Side-chain replacements in a nanobody against a PqqD family protein

The nanobody covered a mixed surface on its target, a PqqD family protein from Adlercreutzia. One part was a helix face with acidic side chains around an alanine and a tryptophan. Beside it lay a hydrophobic patch of leucine, methionine and phenylalanine, and a loop bearing an asparagine. All structures and binding outcomes here were computed, and none was measured experimentally.

Target sequence: MKTRSLAPGAYLARSGQGVSLYDADGKCFAMNKMGGSILALALTGLSAEGIADALRHYFNGTPTQSRDEVAAWLDEMEASGFLNS

Starting nanobody: EVQLVESGGGLVQPGGSLRLSCAASGFTFSSYSMSWVRQAPGKGLEWIGVIYTRGKAFYNPSLKSLVTISRDNSKNTLYLQMNSLRAEDTATYYCAREQLLNFFGDLSALDIWGQGTTVTVSS

Modelled complex:
Amino acid sequence: MKTRSLAPGAYLARSGQGVSLYDADGKCFAMNKMGGSILALALTGLSAEGIADALRHYFNGTPTQSRDEVAAWLDEMEASGFLNS
Amino acid sequence: EVQLVESGGGLVQPGGSLRLSCAASGFTFSSYSMSWVRQAPGKGLEWIGVIYTRGKAFYNPSLKSLVTISRDNSKNTLYLQMNSLRAEDTATYYCAREQLLNFFGDLSALDIWGQGTTVTVSS
Repeated sequence: MKTRSLAPGAYLARSGQGVSLYDADGKCFAMNKMGGSILALALTGLSAEGIADALRHYFNGTPTQSRDEVAAWLDEMEASGFLNS
Repeated sequence: EVQLVESGGGLVQPGGSLRLSCAASGFTFSSYSMSWVRQAPGKGLEWIGVIYTRGKAFYNPSLKSLVTISRDNSKNTLYLQMNSLRAEDTATYYCAREQLLNFFGDLSALDIWGQGTTVTVSS
């Protein structure tokens, strides 16, 4: 659906027990588990609704994240310059 | 220095309303999502909600009918409007800054906290 990429030169990498984003200057930004999961799924091309559906199946506990919560967080990542669409 | 200072706490009667403020300094306020958290006496921390940089807010479902979070980026100020207050809403209320890449709802991911302002709901 919507094609997304990290900002130029940025990448995700495992950091300790979680995932971090590294920008083009090598600066490291840690992510909590849910943030890392949403971002990784977004990079596969899933829509906010598809991400919310995937999270419901993988994280069978509650609360599940709604499409609106996922979409708003992704919009913030774009506005902050971490994602391009 | 990075600083968050809450104000507007005090005594309010049950059913009343109160607006708390959080003044931010020492960082680019408009670039960070911000959260409100509270702690009732003798209890653990309870996340109230988050507001994103452009004003979209999400709330703890158990509290969403009582609270509205807003921000004024031109004044570096975060607000919490509370309505229909009850005795169980007596708590210290904190504003806190979200780390940039965290999805909300994880209290351990709040990196800068204010000192808190105390709200007492009593007749």

Numbering is sequential along each chain and follows no antibody scheme. In the starting design, the binder's CDR2 residues Tyr52, Thr53 and Phe58 lay along the target helix from Asp68 to Glu76. In CDR3, Leu100 and Leu101 covered the patch around target Phe29 and Phe82, Asn102 and Phe103 reached target Asn32 and Trp73, and Phe104 met target Glu69. Each design was made from the current lead, meaning the best design up to that point, and compared with it.

1. L100E scored far below the starting design. Binder Leu100 had rested against target Phe29 and Phe82, and with glutamate there the nanobody could not be placed reliably. Two aromatic rings offer little to compensate a carboxylate for losing its water, which probably made the charge costly.

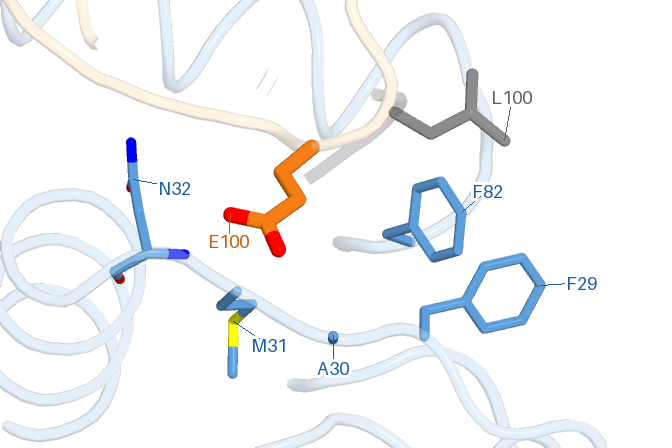
L100E laid onto the earlier design's pose, with the old side chain gray, the new one orange and target residues, including Phe29 and Phe82, blue. In every panel, a dashed line is a polar contact in that particular model; only those that persist from model to model count as bonds in the text.

2. With D106Y in CDR3, computed binding went down. Binder Asp106 had only grazed target Asn32, and the tyrosine found no lasting contact. A small polar group may suit this edge of the interface better than a large ring, though so faint a contact explained little.

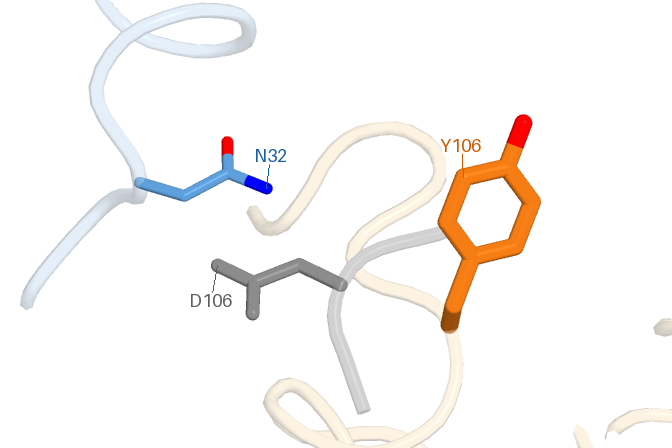
D106Y beside target Asn32.

3. The N102P design was predicted to bind more weakly. Binder Asn102 had hydrogen-bonded to the backbone of target Asn32 and, through its own backbone, to Trp73. Proline instead lay against target Gly35, Ile38 and Trp73, with a backbone hydrogen bond to Gln65. Neighboring Phe103 lost its bond to target Asn32 and its packing against Ile38 and Glu69, suggesting that the rigid residue had shifted the loop.

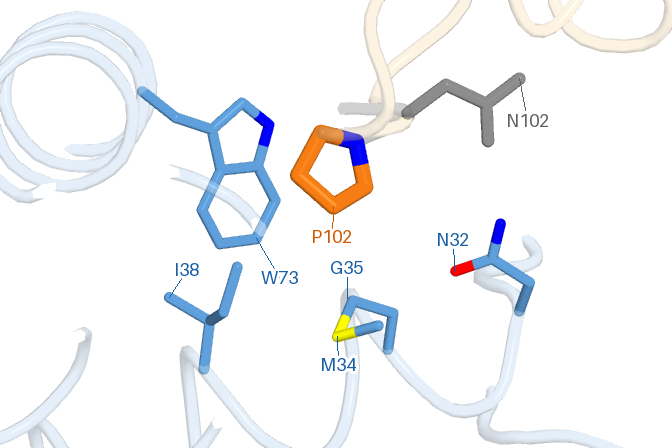
N102P, with the old binder laid onto the new pose, near target Asn32, Gly35, Ile38 and Trp73.

4. F58Y/F103L was computed to be strongly unfavorable. Binder Phe58 had covered target Asp68, Glu69 and Ala72, while Phe103 had sat among Met34, Ile38, Gln65, Glu69 and Trp73. One replacement added a hydroxyl and the other exchanged a ring for a smaller aliphatic group. No dependable complex emerged, and the loss could not be assigned to either.

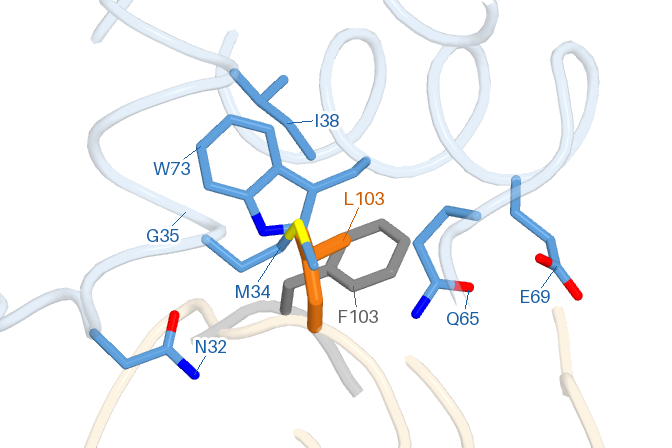
F103L among target Met34, Ile38, Gln65, Glu69 and Trp73.

5. Computed binding fell steeply with Y52H/L100F. Binder Tyr52 had lain across target Ala72, Trp73 and Glu76, and Leu100 against Phe29 and Phe82. Histidine may have covered the helix less well, or phenylalanine may have crowded the patch, but the new pose was too uncertain to tell.

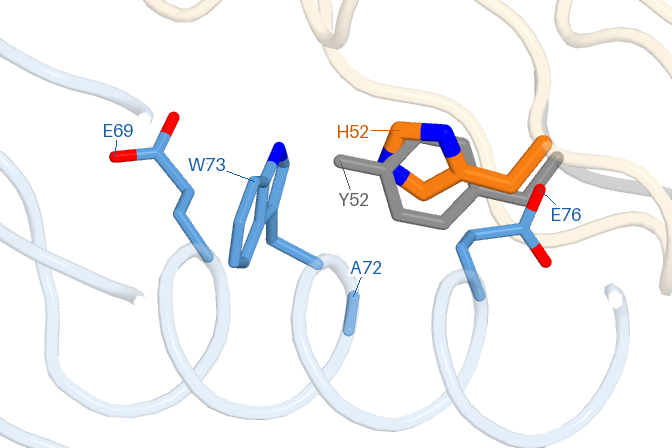
Y52H beside target Ala72, Trp73 and Glu76.

6. F103R scored below the current lead, still the starting design. The binder's ring had occupied a site lined partly by target Met34, Ile38 and Trp73. A charged guanidinium group probably suited those neighbors poorly, even with target Glu69 close by, although no trustworthy pose was available to confirm this.

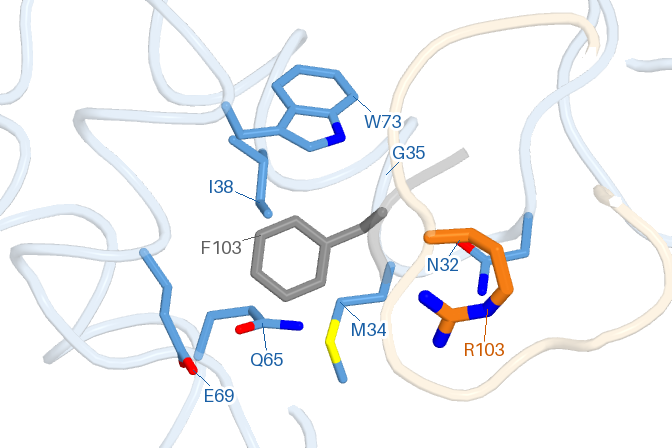
F103R with target Met34, Ile38, Glu69 and Trp73.

7. T53D lowered computed binding. Binder Thr53 had pressed against target Glu76 and hydrogen-bonded to it through both backbone and side chain, whereas the aspartate design had no well-defined placement. The likely cause was the exchange of a hydroxyl donor for a negative charge facing another carboxylate.

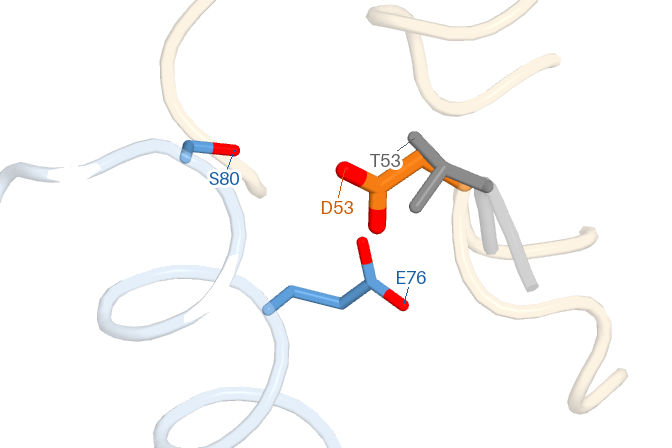
T53D laid onto the earlier design's pose, near target Glu76 and Ser80.

8. The L100P design was predicted to bind more tightly and became the current lead. Proline touched target Phe29 and Phe82 just as leucine had, so these contacts did not explain the gain. Its ring kept a nonpolar surface against the patch while restricting the backbone, which may have helped hold CDR3 in shape.

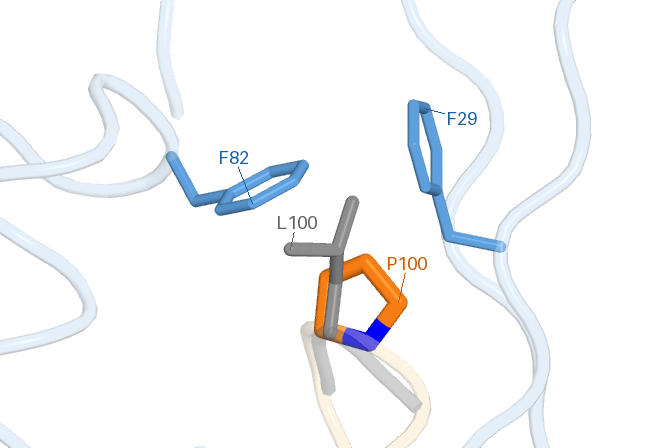
L100P against target Phe29 and Phe82.

9. Y52K/F104L scored far below the current lead. The binder gave up two aromatic rings, one on target Ala72, Trp73 and Glu76 and the other on Glu69, and its position became uncertain. Lysine might seem a natural partner for an acidic helix, but it lacks tyrosine's flat packing surface. Either replacement could have been responsible.

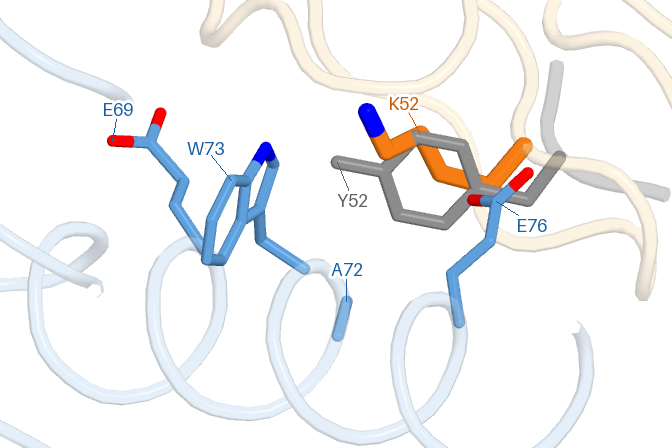
Y52K near target Glu69, Ala72, Trp73 and Glu76.

10. F103V was computed to be unfavorable. Valine kept the backbone hydrogen bond to target Asn32 and the contacts with Met34 and Trp73, but touched Gly35 and Gln65 in place of Ile38 and Glu69. A hydrogen bond from binder Asp106 to target Asn32, present in the current lead, also disappeared. Valine seemingly gave up the ring's reach without offering a polar group in return.

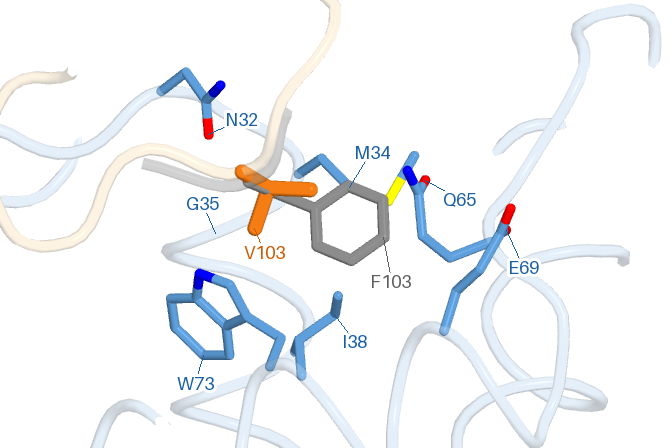
F103V among target Asn32, Met34, Gly35, Ile38 and Trp73.

11. Computed binding went up with F104P, which joined Pro100 in the current lead. Binder Phe104 had leaned on target Glu69, whereas proline only brushed Trp73, and binder Asp106 lost its hydrogen bond and packing with target Asn32. Contacts therefore did not account for the improvement. A favorable restriction of the loop's backbone was one plausible reason.

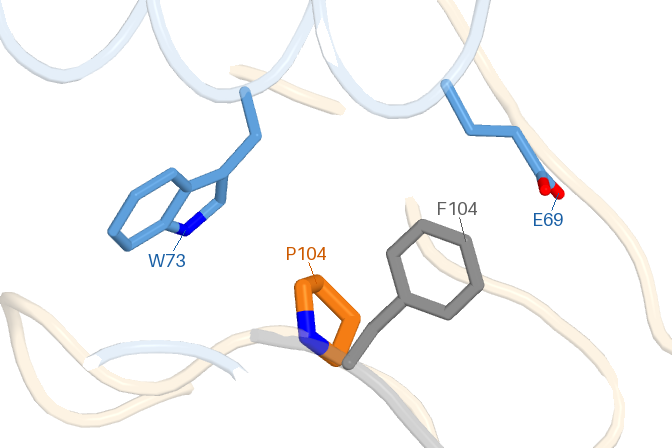
F104P beside target Glu69 and Trp73.

12. With P104V, the nanobody was predicted to bind much more weakly. Proline's light touch on target Trp73 gave way to no consistent contact, although binder Asp106 regained its hydrogen bond to target Asn32. So large a loss at a position with so little contact suggested that residue 104 acted through loop conformation.

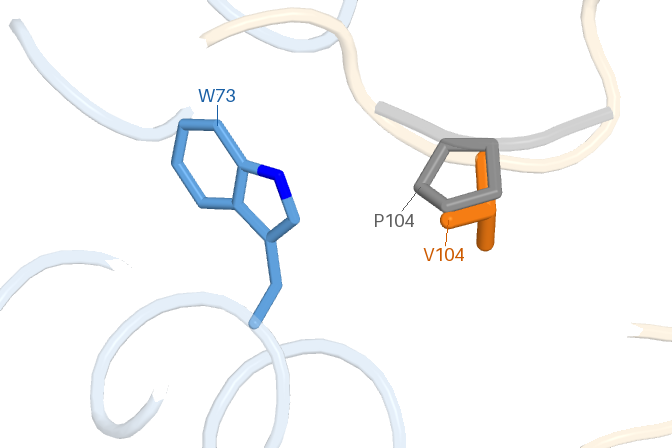
P104V next to target Trp73.

13. P100L/F103L sent computed binding sharply down. The restored binder Leu100 met target Phe29 but missed Phe82. Leu103 kept contact with target Met34, Ile38, Gln65 and Trp73 and added Gly35, yet lost Glu69 and the backbone hydrogen bond to Asn32. A looser loop and the missing bond could both have contributed.

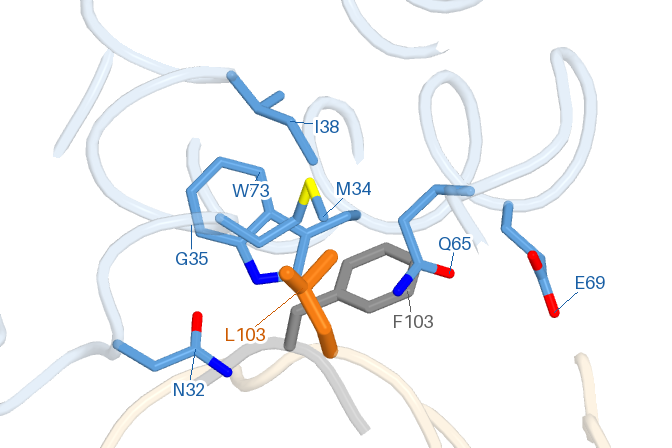
F103L with target Asn32, Met34, Gly35, Ile38 and Trp73.

14. N102Y/F103T scored above the current lead, and both replacements were carried forward. Binder Tyr102 spread over target Ala30, Met31 and Asn32, giving up asparagine's hydrogen bond to Asn32 but keeping the backbone bond to Trp73. Thr103 no longer reached target Ile38, Gln65 or Glu69, but it still touched Met34 and Trp73 and now bonded to Asn32 through its side chain as well as its backbone. Binder Asp106 also bonded to Asn32 again. Threonine resembles valine in shape but has a hydroxyl, which may have offset the lost ring, though neither replacement was tested alone.

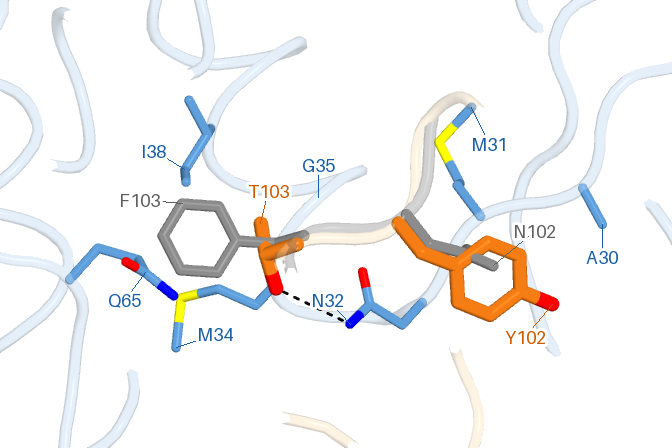
N102Y/F103T near target Ala30, Met31, Asn32 and Met34.

15. L101F was computed to be highly unfavorable. Binder Leu101 had nestled among target Leu21, Phe29, Met31 and Phe82, and phenylalanine kept those neighbors while adding Met77. However, binder Pro100 lost target Phe82, and Asp106 lost its bond to target Asn32. The larger ring probably fitted only by displacing other parts of the loop.

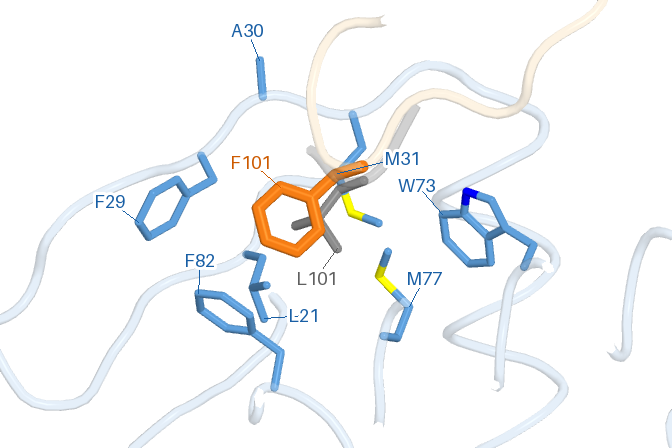
L101F among target Leu21, Phe29, Met31, Met77 and Phe82.

16. The R54E design was predicted to bind far more weakly. Binder Arg54, in CDR2, had only skimmed target Ala79, so lost contact hardly explained the result, and the glutamate design had no reliable pose. Reversing the charge near target Glu76 may have turned a longer-range attraction into repulsion.

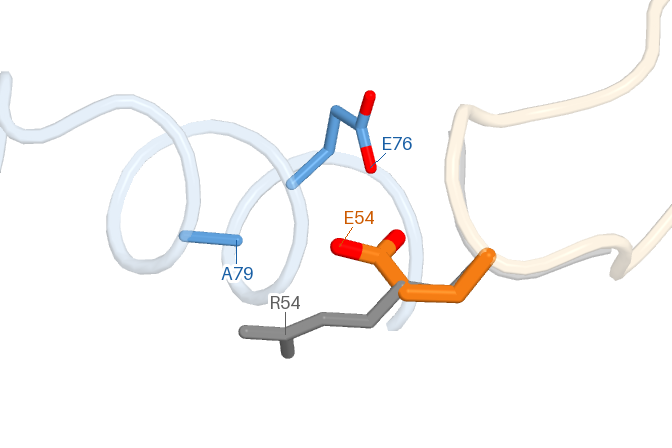
R54E laid onto the earlier design's pose, beside target Glu76 and Ala79.

17. T53Y/F58H scored far below the current lead. Binder Thr53 had hydrogen-bonded to target Glu76, and Phe58 had covered Asp68, Glu69 and Ala72. Tyrosine carries its hydroxyl much farther from the backbone than threonine does, and histidine is smaller and more polar than phenylalanine. Either might have unsettled CDR2, and no convincing complex was obtained.

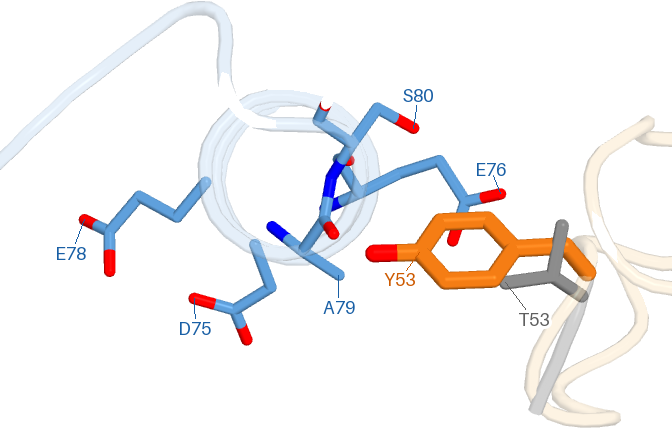
T53Y laid onto the earlier design's pose, near target Asp75, Glu76, Glu78 and Ala79.

18. With Y52R, computed binding dropped greatly. Arginine stayed against target Trp73 and formed a salt bridge with Glu76, but tyrosine's packing on Ala72 and Glu76 was gone, as was the backbone hydrogen bond from binder Thr53 to Glu76. The new charge pair apparently could not repay those losses.

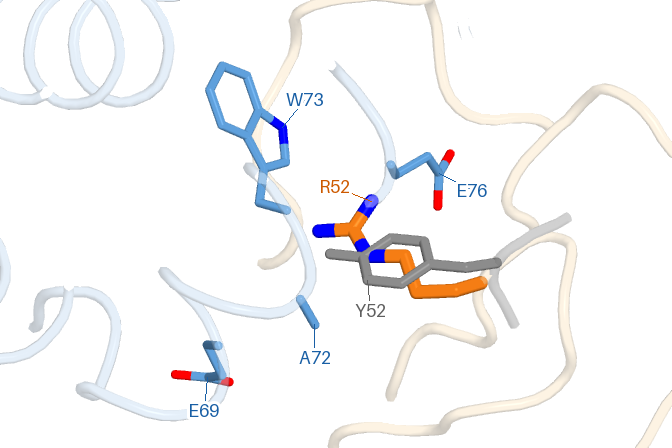
Y52R with target Ala72, Trp73 and Glu76.

The best overall was design 14, which carried L100P/N102Y/F103T/F104P. It was predicted to bind far more tightly than the starting design, with a confidently modelled interface.

Its sequence: EVQLVESGGGLVQPGGSLRLSCAASGFTFSSYSMSWVRQAPGKGLEWIGVIYTRGKAFYNPSLKSLVTISRDNSKNTLYLQMNSLRAEDTATYYCAREQPLYTPGDLSALDIWGQGTTVTVSS

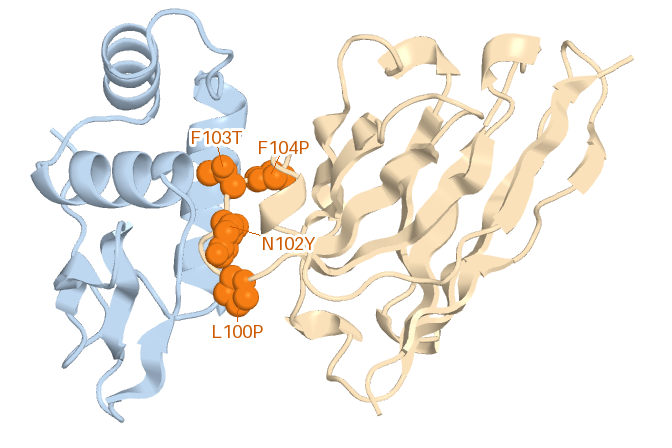
The whole final complex, with the target pale blue, the binder pale orange and the side chains that differ from the start as orange spheres.

On the target's acidic helix, the predictions favored aromatic packing and a small hydrogen-bond donor. Binder Tyr52 and Phe58, joined by Lys56, lay around target Ala72, while Thr53 and the CDR1 residue Ser33 bonded to target Glu76. Acidic replacements at binder positions 53 and 54 were disfavored, yet positive charge was no general remedy: arginine was preferred to glutamate at 54 but fared much worse than tyrosine at 52. Phe58 was only replaced in pairs, so its own importance remained uncertain.

On the hydrophobic patch around target Phe29 and Phe82, the predictions favored nonpolar side chains of modest size, namely binder Pro100 and Leu101. Around target Asn32 and Trp73, they favored the ring of Tyr102 paired with the hydroxyl of Thr103, with a small polar Asp106 alongside. Proline helped at binder positions 100 and 104, possibly by shaping CDR3, but hurt at 102. The changes to avoid in this loop were glutamate at 100, a bulky ring at 101 or 106, arginine or valine alone at 103, and the loss of proline at 104.